# Mutating a minibinder against a DUF402 protein

The target is a DUF402 domain-containing protein from Bacillales.

Target sequence: MKRKFGDRANWRRISRRRFTCRYVESERFTGYITLYTIYNLKEPLWKTYGNHTYRIADKGYSWLQYFPENCHYIVTAMFNERQEIIQWYIDTCKIQGVTDQGVPWFDDLYLDVVVLSNGEVFLLDEDELDDALRRSDITTEDYNLATLTAKHLLHEIDAHQFPYFMMSLEHRKQLFENGEFRRKI

Starting binder: SEDREFVELILELARQSMAEILRRFAYIRRKNGGLSEEDVQKFARMYRSKMKFFLDVMREYEERRRRRR

Predicted structure:
């Protein structure tokens, strides 16, 4: 189980970027919202889902991240240089926190749900979760938390009750690069 | 036991999930001075969906437990 930070300070691929973080309490969300904007990188990041390969990080791309308070998942809406949605990437997590410097973090539980802009849904890294349990890097409770969380996310997505799709599209249009919203939320 | 721990985890996730909905609608109520009919119906749909999910999970658990004996 690895701790991951919202500013991705140790991500060597990115040579120049901006990271902003804001605590939000609103109609649709309570927690931290971050914007990670890529200005320069060593090489594009590609991911393959099914039969198609997608760029998910390149110059001008931005990642709008949601750290919902007291939840076991993190939602990242990934936008291209034209601010068009590529995908939503949902990490499962054991716990969340914030550093003394105000950077949100989470302890990753391996399972990820990916929703592509065309609506296709993928559950990833089940074998990594299984391996972690076999190595005793996680407990049975951790395993059950990850699998129940992913199952709940998939249920909400299938029921069209996952608020992050529309909320993230609206928020991205309203965000300046400095993390300010052009309208109150 | 493992069975008790699994049930307790389901109940904790259900509690956390419902608390999120309640915080969300408490915010709306404070900001707007009440809940509209549309707000109440939205709350009811979200509540029913989450309850159904956790009840189905408990039902699956009980079926697996009976088969294991």
């Amino acid at each position: 189980m690895k701790r991951k930070f919202g500013d991705r300070a140790n991500w060597r691929r990115i040579s120049r970027r901006r990271f902003t973080c804001r605590y939000v309490e609103s109609e649709r969300f309570t927690g931290y919202i971050t914007l990670y904007t890529i200005y320069n990188l060593k090489e594009p990041l590609w991911k393959t889902y099914g039969n198609h390969t997608y760029r998910i990080a390149d110059k001008g791309y931005s990642w709008l991240q949601y750290f919902p308070e007291n939840c076991h998942y993190i939602v990242t809406a990934m936008f291209n240089e034209r601010q068009e949605i590529i995908q939503w990437y949902i990490d499962t997590c054991k716990i969340q926190g914030v550093t003394d410097q105000g950077v949100p973090w989470f302890d990753d539980l391996y399972l990820d749900v990916v929703v592509l802009s065309n609506g296709e849904v993928f559950l990833l890294d089940e074998d990594e979760l299984d391996d972690a349990l076999r190595r005793s890097d996680i407990t049975t409770e951790d395993y059950n938390l990850a699998t129940l969380t992913a199952k709940h996310l998939l249920h909400e997505i299938d029921a069209h009750q996952f608020p992050y799709f529309m909320m993230s599209l609206e928020h991205r249009k309203q965000l300046f690069e400095n993390g300010e919203f052009r309208r109150k939320i | 036991s493992e069975d008790r721990e699994f049930v307790e985890l389901i109940l904790e996730l259900a509690r956390q999930s419902m608390a999120e909905i309640l915080r969300r609608f408490a915010y709306i109520r404070r900001k707007n001075g009440g809940l509209s009919e549309e707000d109440v119906q939205k709350f009811a749909r979200m509540y029913r969906s989450k309850m159904k999910f956790f009840l189905d999970v408990m039902r699956e658990y009980e079926e697996r437990r009976r088969r294991r004996r």

All structures and changes in binding described here are computed predictions, not measurements.

## Along the binder's two helices

Trial 1: What does I28V/F54D do to the starting binder?

Prediction: Affinity is far lower, and the starting design remains the current lead. Binder I28 had no stable contact, and F54 only grazed the target's H152. The mutant cannot be placed reliably on the target. Trading an aromatic ring for a charge may disrupt packing, but this trial cannot separate the mutations.

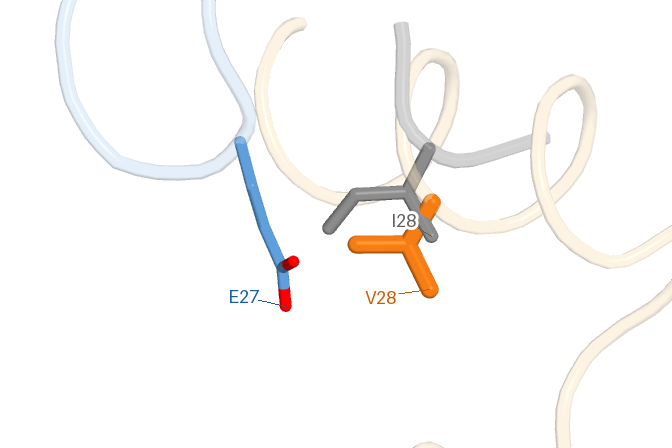
I28V near target E27, with the old side chain gray, the new one orange and target residues blue. Only one of the repeated predictions is pictured each time, with dashes for its possible hydrogen bonds; the discussion ignores those that don't recur across predictions.

Trial 2: What about I10V/I28V, both in the first helix?

Prediction: Affinity is higher, and both valines enter the current lead. Binder position 10 still just brushes target L148, and position 28 still has no consistent partner, so the contacts leave the gain unexplained. Since I28V is tolerated here, F54D probably caused the earlier drop.

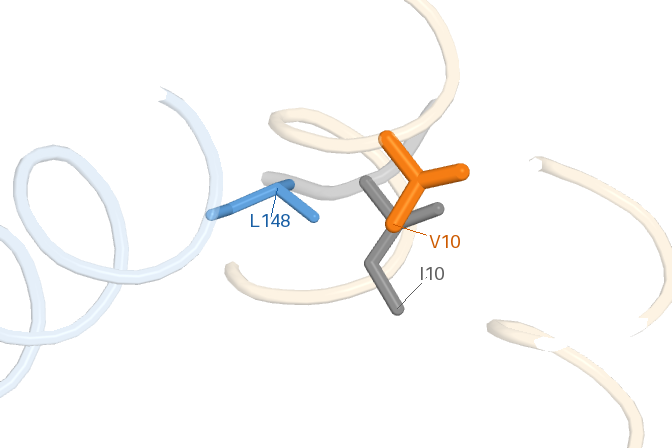
I10V beside target L148.

Trial 3: How does E60D, in the second helix, compare?

Prediction: Affinity is about unchanged, and the lead keeps E60. The shorter aspartate loses the salt bridge to target K151, while binder L9 gains packing against target L148. The bridge may be worth little, or the packing may offset its loss.

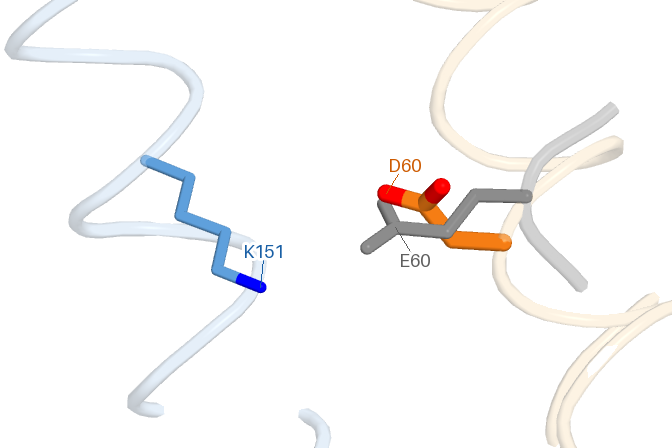
E60D beside target K151.

## Around the target's E27

Trial 4: What happens with R24G in the first helix?

Prediction: Affinity rises, and G24 joins the current lead. The arginine had no lasting contact, and glycine only skims target E27. Elsewhere, binder F6 and L9 gain packing on target L148, and binder L13 on target L145. Binder E5 no longer sits near the like-charged target E141, while binder Q16 and S17 lose hydrogen bonds to the target's N70 backbone and H152, respectively. Removing the long side chain may let the helix settle into better hydrophobic contact.

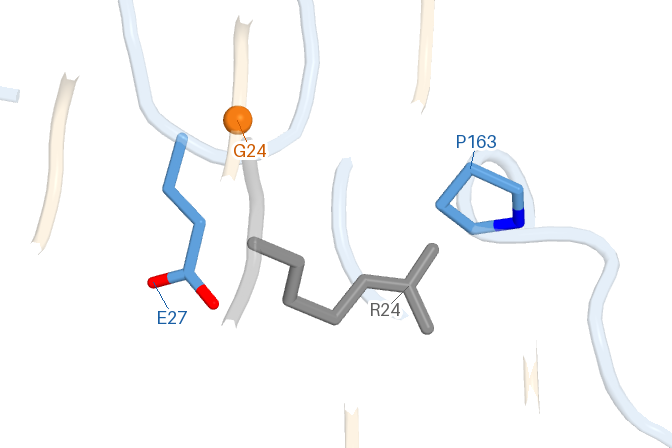
R24G with target E27 and P163.

Trial 5: And if the binder takes L22D/K42R?

Prediction: Affinity falls sharply, so neither is kept. Binder K42's salt bridge to target E27 disappears with arginine, and binder E5 again approaches target E141. Position 22, in the first helix, has no stable target contact either way, so any harm from aspartate would probably be indirect, perhaps through the binder's fold.

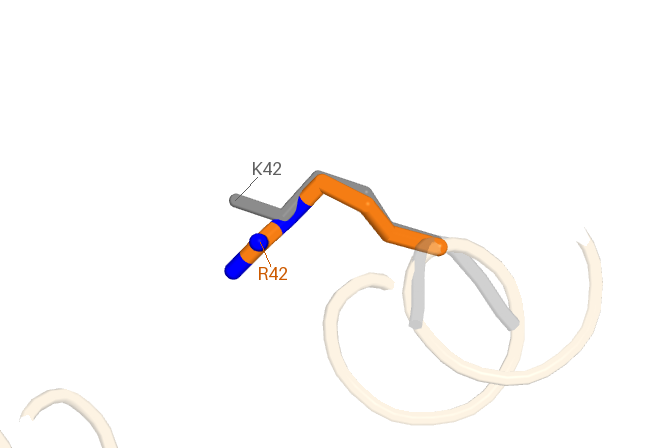
K42R, with the old binder overlaid on the new pose and no target residue near enough to draw.

## The target's helical face and neighboring Q161

Trial 6: How does the binder fare with I21V/S49R, one mutation in each helix?

Prediction: Affinity is much lower, and the lead stands. Binder position 21 stays without a regular partner. Binder S49 hydrogen-bonded to target H155 and Q161. Arginine gives up H155, bonds to and packs against Q161, and forms a salt bridge with target E156. Binder K31 also comes near the like-charged target K184. A new salt bridge does not ensure a better design.

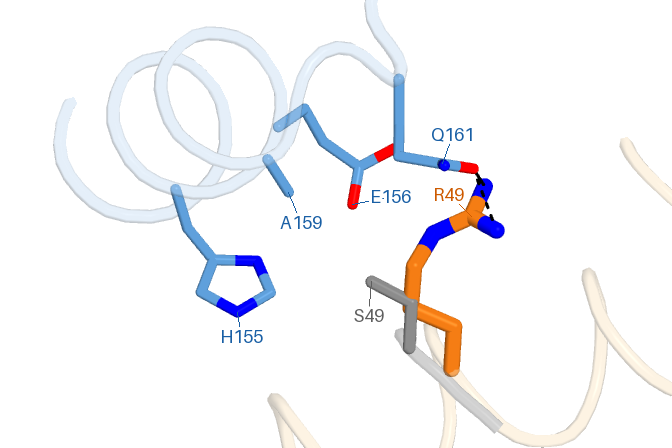
S49R among target H155, E156, A159 and Q161.

Trial 7: What follows from V28I/F53L?

Prediction: Affinity drops steeply, and both are discarded. In the lead, binder V28 now rests against target E27, and binder F53 lies across target K151, H152 and H155. The mutant has no trustworthy pose. The starting design accommodated I28, so suspicion falls on losing the flat ring, which suits packing against histidines.

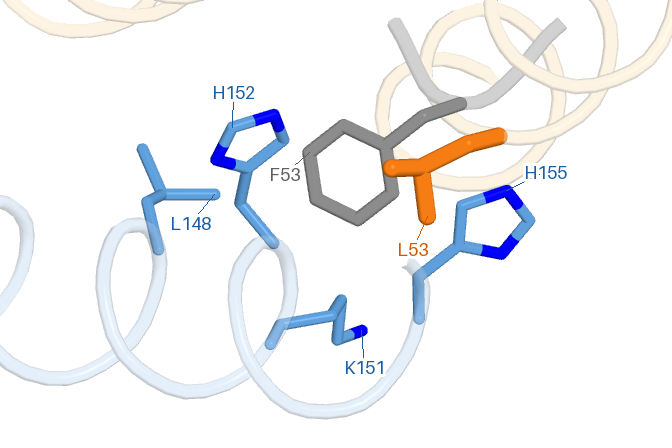
F53L with target L148, K151, H152 and H155.

Trial 8: Where does F6H/R45M leave the design?

Prediction: Affinity is lower, and the lead is unchanged. Binder F6 packed against target N144 and L148, whereas the more polar histidine merely grazes N144. Binder position 45 brushes target Q161 before and after. Binder R23 gains a hydrogen bond to the target's E69 backbone, and binder S49 loses its backbone bond to target H155. Reduced hydrophobic packing is a plausible cause, though F6H is not tested alone.

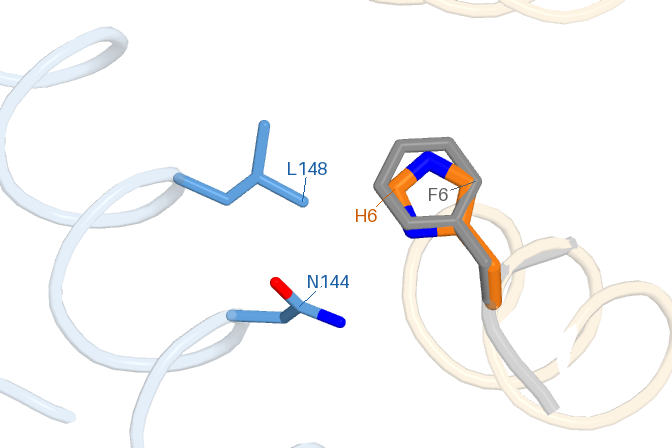
F6H beside target N144 and L148.

Trial 9: What is the effect of Y27L/F53Y?

Prediction: The pair gives far lower affinity and is dropped. At binder position 27, packing shifts from target S26 and E27 to E25 and S26. Binder Y53 hydrogen-bonds to the target's H152 backbone and packs on H152 and H155, but leaves K151. Binder V10 and K50 gain contacts, while S49 loses target H155 and V57 loses target L148. The added hydroxyl may shift the second helix, although Y27L could also be responsible.

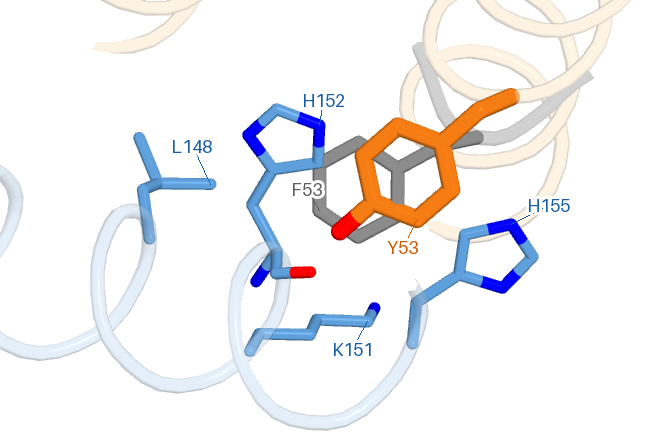
F53Y with target L148, K151, H152 and H155.

Trial 10: What does S49R do alone?

Prediction: Affinity is much lower, so serine stays. Arginine again bonds to and packs against target Q161 while losing target H155, this time without a bridge to target E156. S49R can therefore account for trial 6's drop without I21V. The site may suit a small side chain better than a long, charged one.

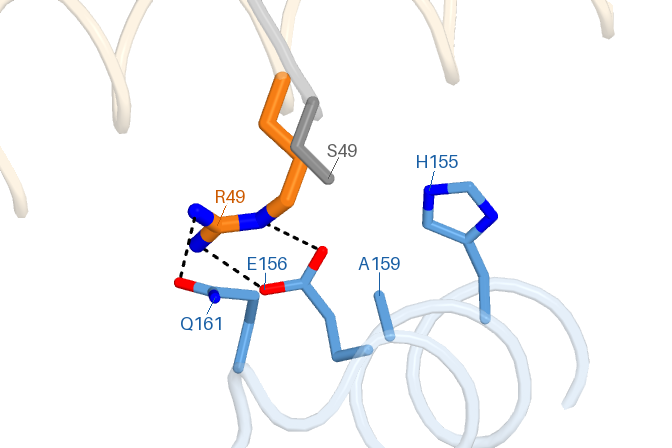
S49R alone, with target H155, E156, A159 and Q161.

Trial 11: How about R45H/F53Q, both in the second helix?

Prediction: Affinity declines steeply, and neither is carried forward. No dependable pose emerges. Binder R45 had only slight contact with target Q161, so the likelier cause is replacing F53's broad nonpolar surface with a flexible, polar glutamine.

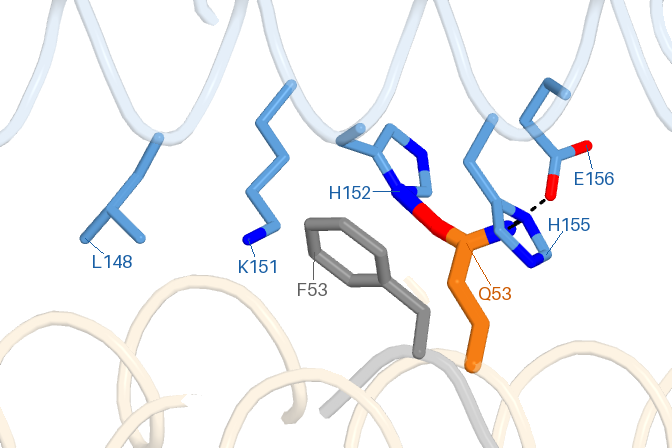
F53Q with target L148, K151, H152, H155 and E156.

## The target's loops at E27 and N70

Trial 12: What does K42R do by itself?

Prediction: Affinity is essentially level, and the lead retains lysine. Arginine preserves the salt bridge to target E27, so either positive side chain seems to serve. This points to L22D, or its combination with K42R, as the problem in trial 5.

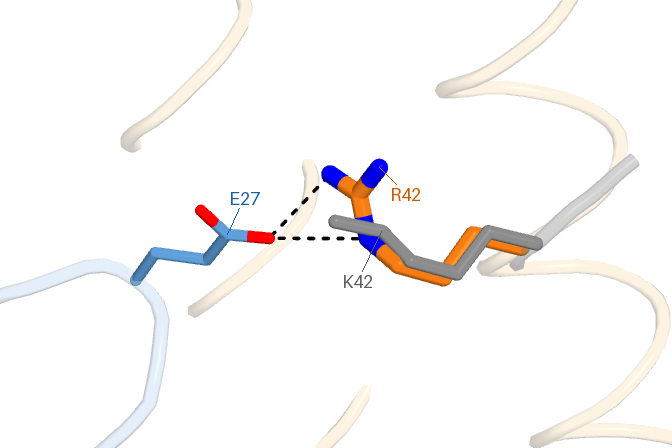
K42R beside target E27.

Trial 13: What comes of Q16L/S17A in the first helix?

Prediction: Affinity is higher, and both mutations pass into the current lead. Binder Q16's hydrogen bond to target H72 gives way to light leucine contact with N70 and H72. Binder position 17 still grazes target H152, and binder S49 loses its backbone bond to target H155. These contacts do not explain the gain. Leucine and alanine both favor helices, so they may steady the binder itself.

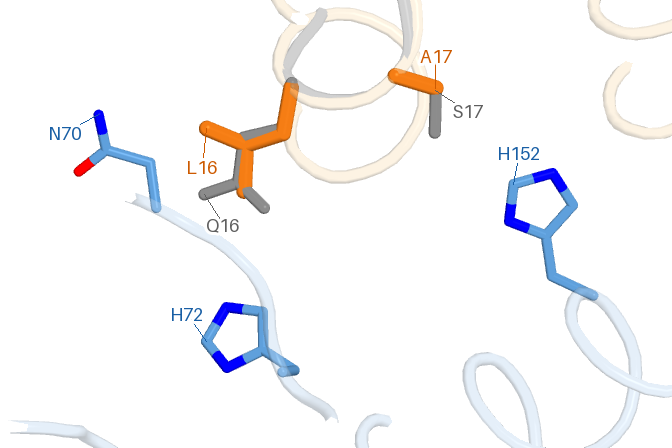
Q16L and S17A with target N70, H72 and H152.

## The second helix at the target's H155

Trial 14: How does the binder respond to S49D/F53L?

Prediction: Affinity is far lower, and the lead holds. Binder D49 keeps the hydrogen bond to target Q161 and adds packing there. Binder L53 reaches only target H155, losing K151 and H152, although binder V57 picks up K151. Leucine seems to cover too little of this patch, but the new charge at 49 may contribute.

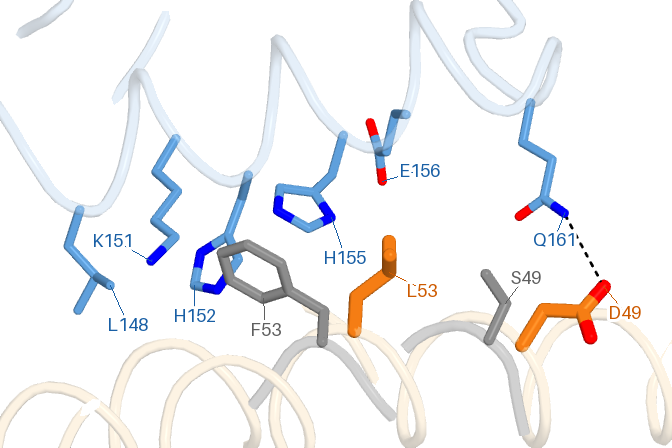
F53L and S49D with target L148, K151, H152, H155, E156 and Q161.

Trial 15: What happens with L16Q/S49R?

Prediction: Affinity goes down, so neither is adopted. Binder Q16 recovers its hydrogen bond to target H72, and binder R49 bridges to target E156 while bonding to and packing against Q161. The added polar contacts bring no net benefit, consistent with the earlier S49R trials, though reverting position 16 may share the cost.

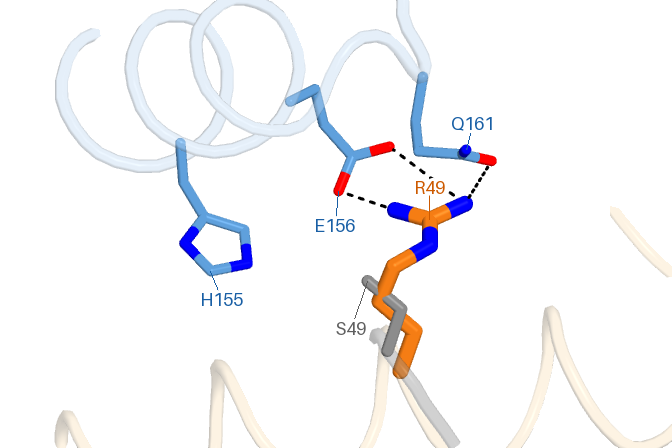
S49R with target H155, E156 and Q161.

Trial 16: What does L16I/F53I do?

Prediction: The result is much lower affinity, and the lead is retained. Binder I16 packs against target C71. Binder I53 keeps target H152 and H155 but loses K151, while binder K50 and V57 gain packing on target E156 and K151, respectively. Isoleucine lacks phenylalanine's flat face and suits helices less well than leucine, so either mutation could matter.

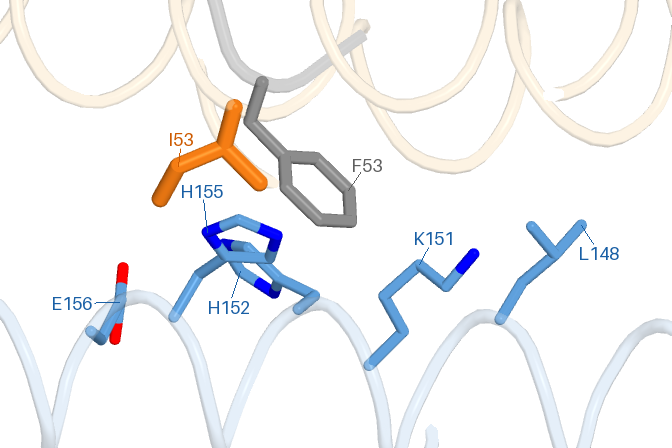
F53I with target L148, K151, H152, H155 and E156.

## The whole interface

The best design comes from trial 13 and carries I10V/Q16L/S17A/R24G/I28V. Its predicted affinity is far higher than the starting binder's, and its interface is modelled with confidence.

Final binder: SEDREFVELVLELARLAMAEILRGFAYVRRKNGGLSEEDVQKFARMYRSKMKFFLDVMREYEERRRRRR

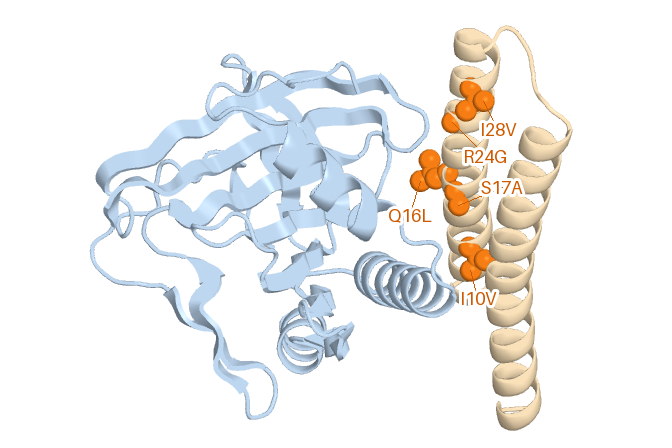
The final complex, with the target pale blue, the binder pale orange and side chains that differ from the start as orange spheres.

The predictions favor nonpolar coverage of the target's helical face. Binder F6, L9, L13 and V57 gather around target L148, with the first helix also reaching N144 and L145. Binder F53 spans target K151, H152 and H155, and F54 adds packing on H152. Every design that replaces F53 fares much worse, though each also carries another mutation.

Around that core, the predictions favor a small polar residue at binder position 49, facing target Q161. Binder Y27 packs along target E25 to E27, and binder V28 against E27. Either lysine or arginine at binder position 42 pairs with target E27. Binder K50 pairs with target E156, and binder E60 with target K151, though that last bridge appears dispensable. In the first helix, the favored choices are glycine at 24 and, as pairs, valines at 10 and 28 and leucine and alanine at 16 and 17.

The clearest thing to avoid is arginine at binder position 49. The predictions also argue, from paired mutations only, against replacing F53, making F6 more polar, or putting aspartate in place of L22 or F54.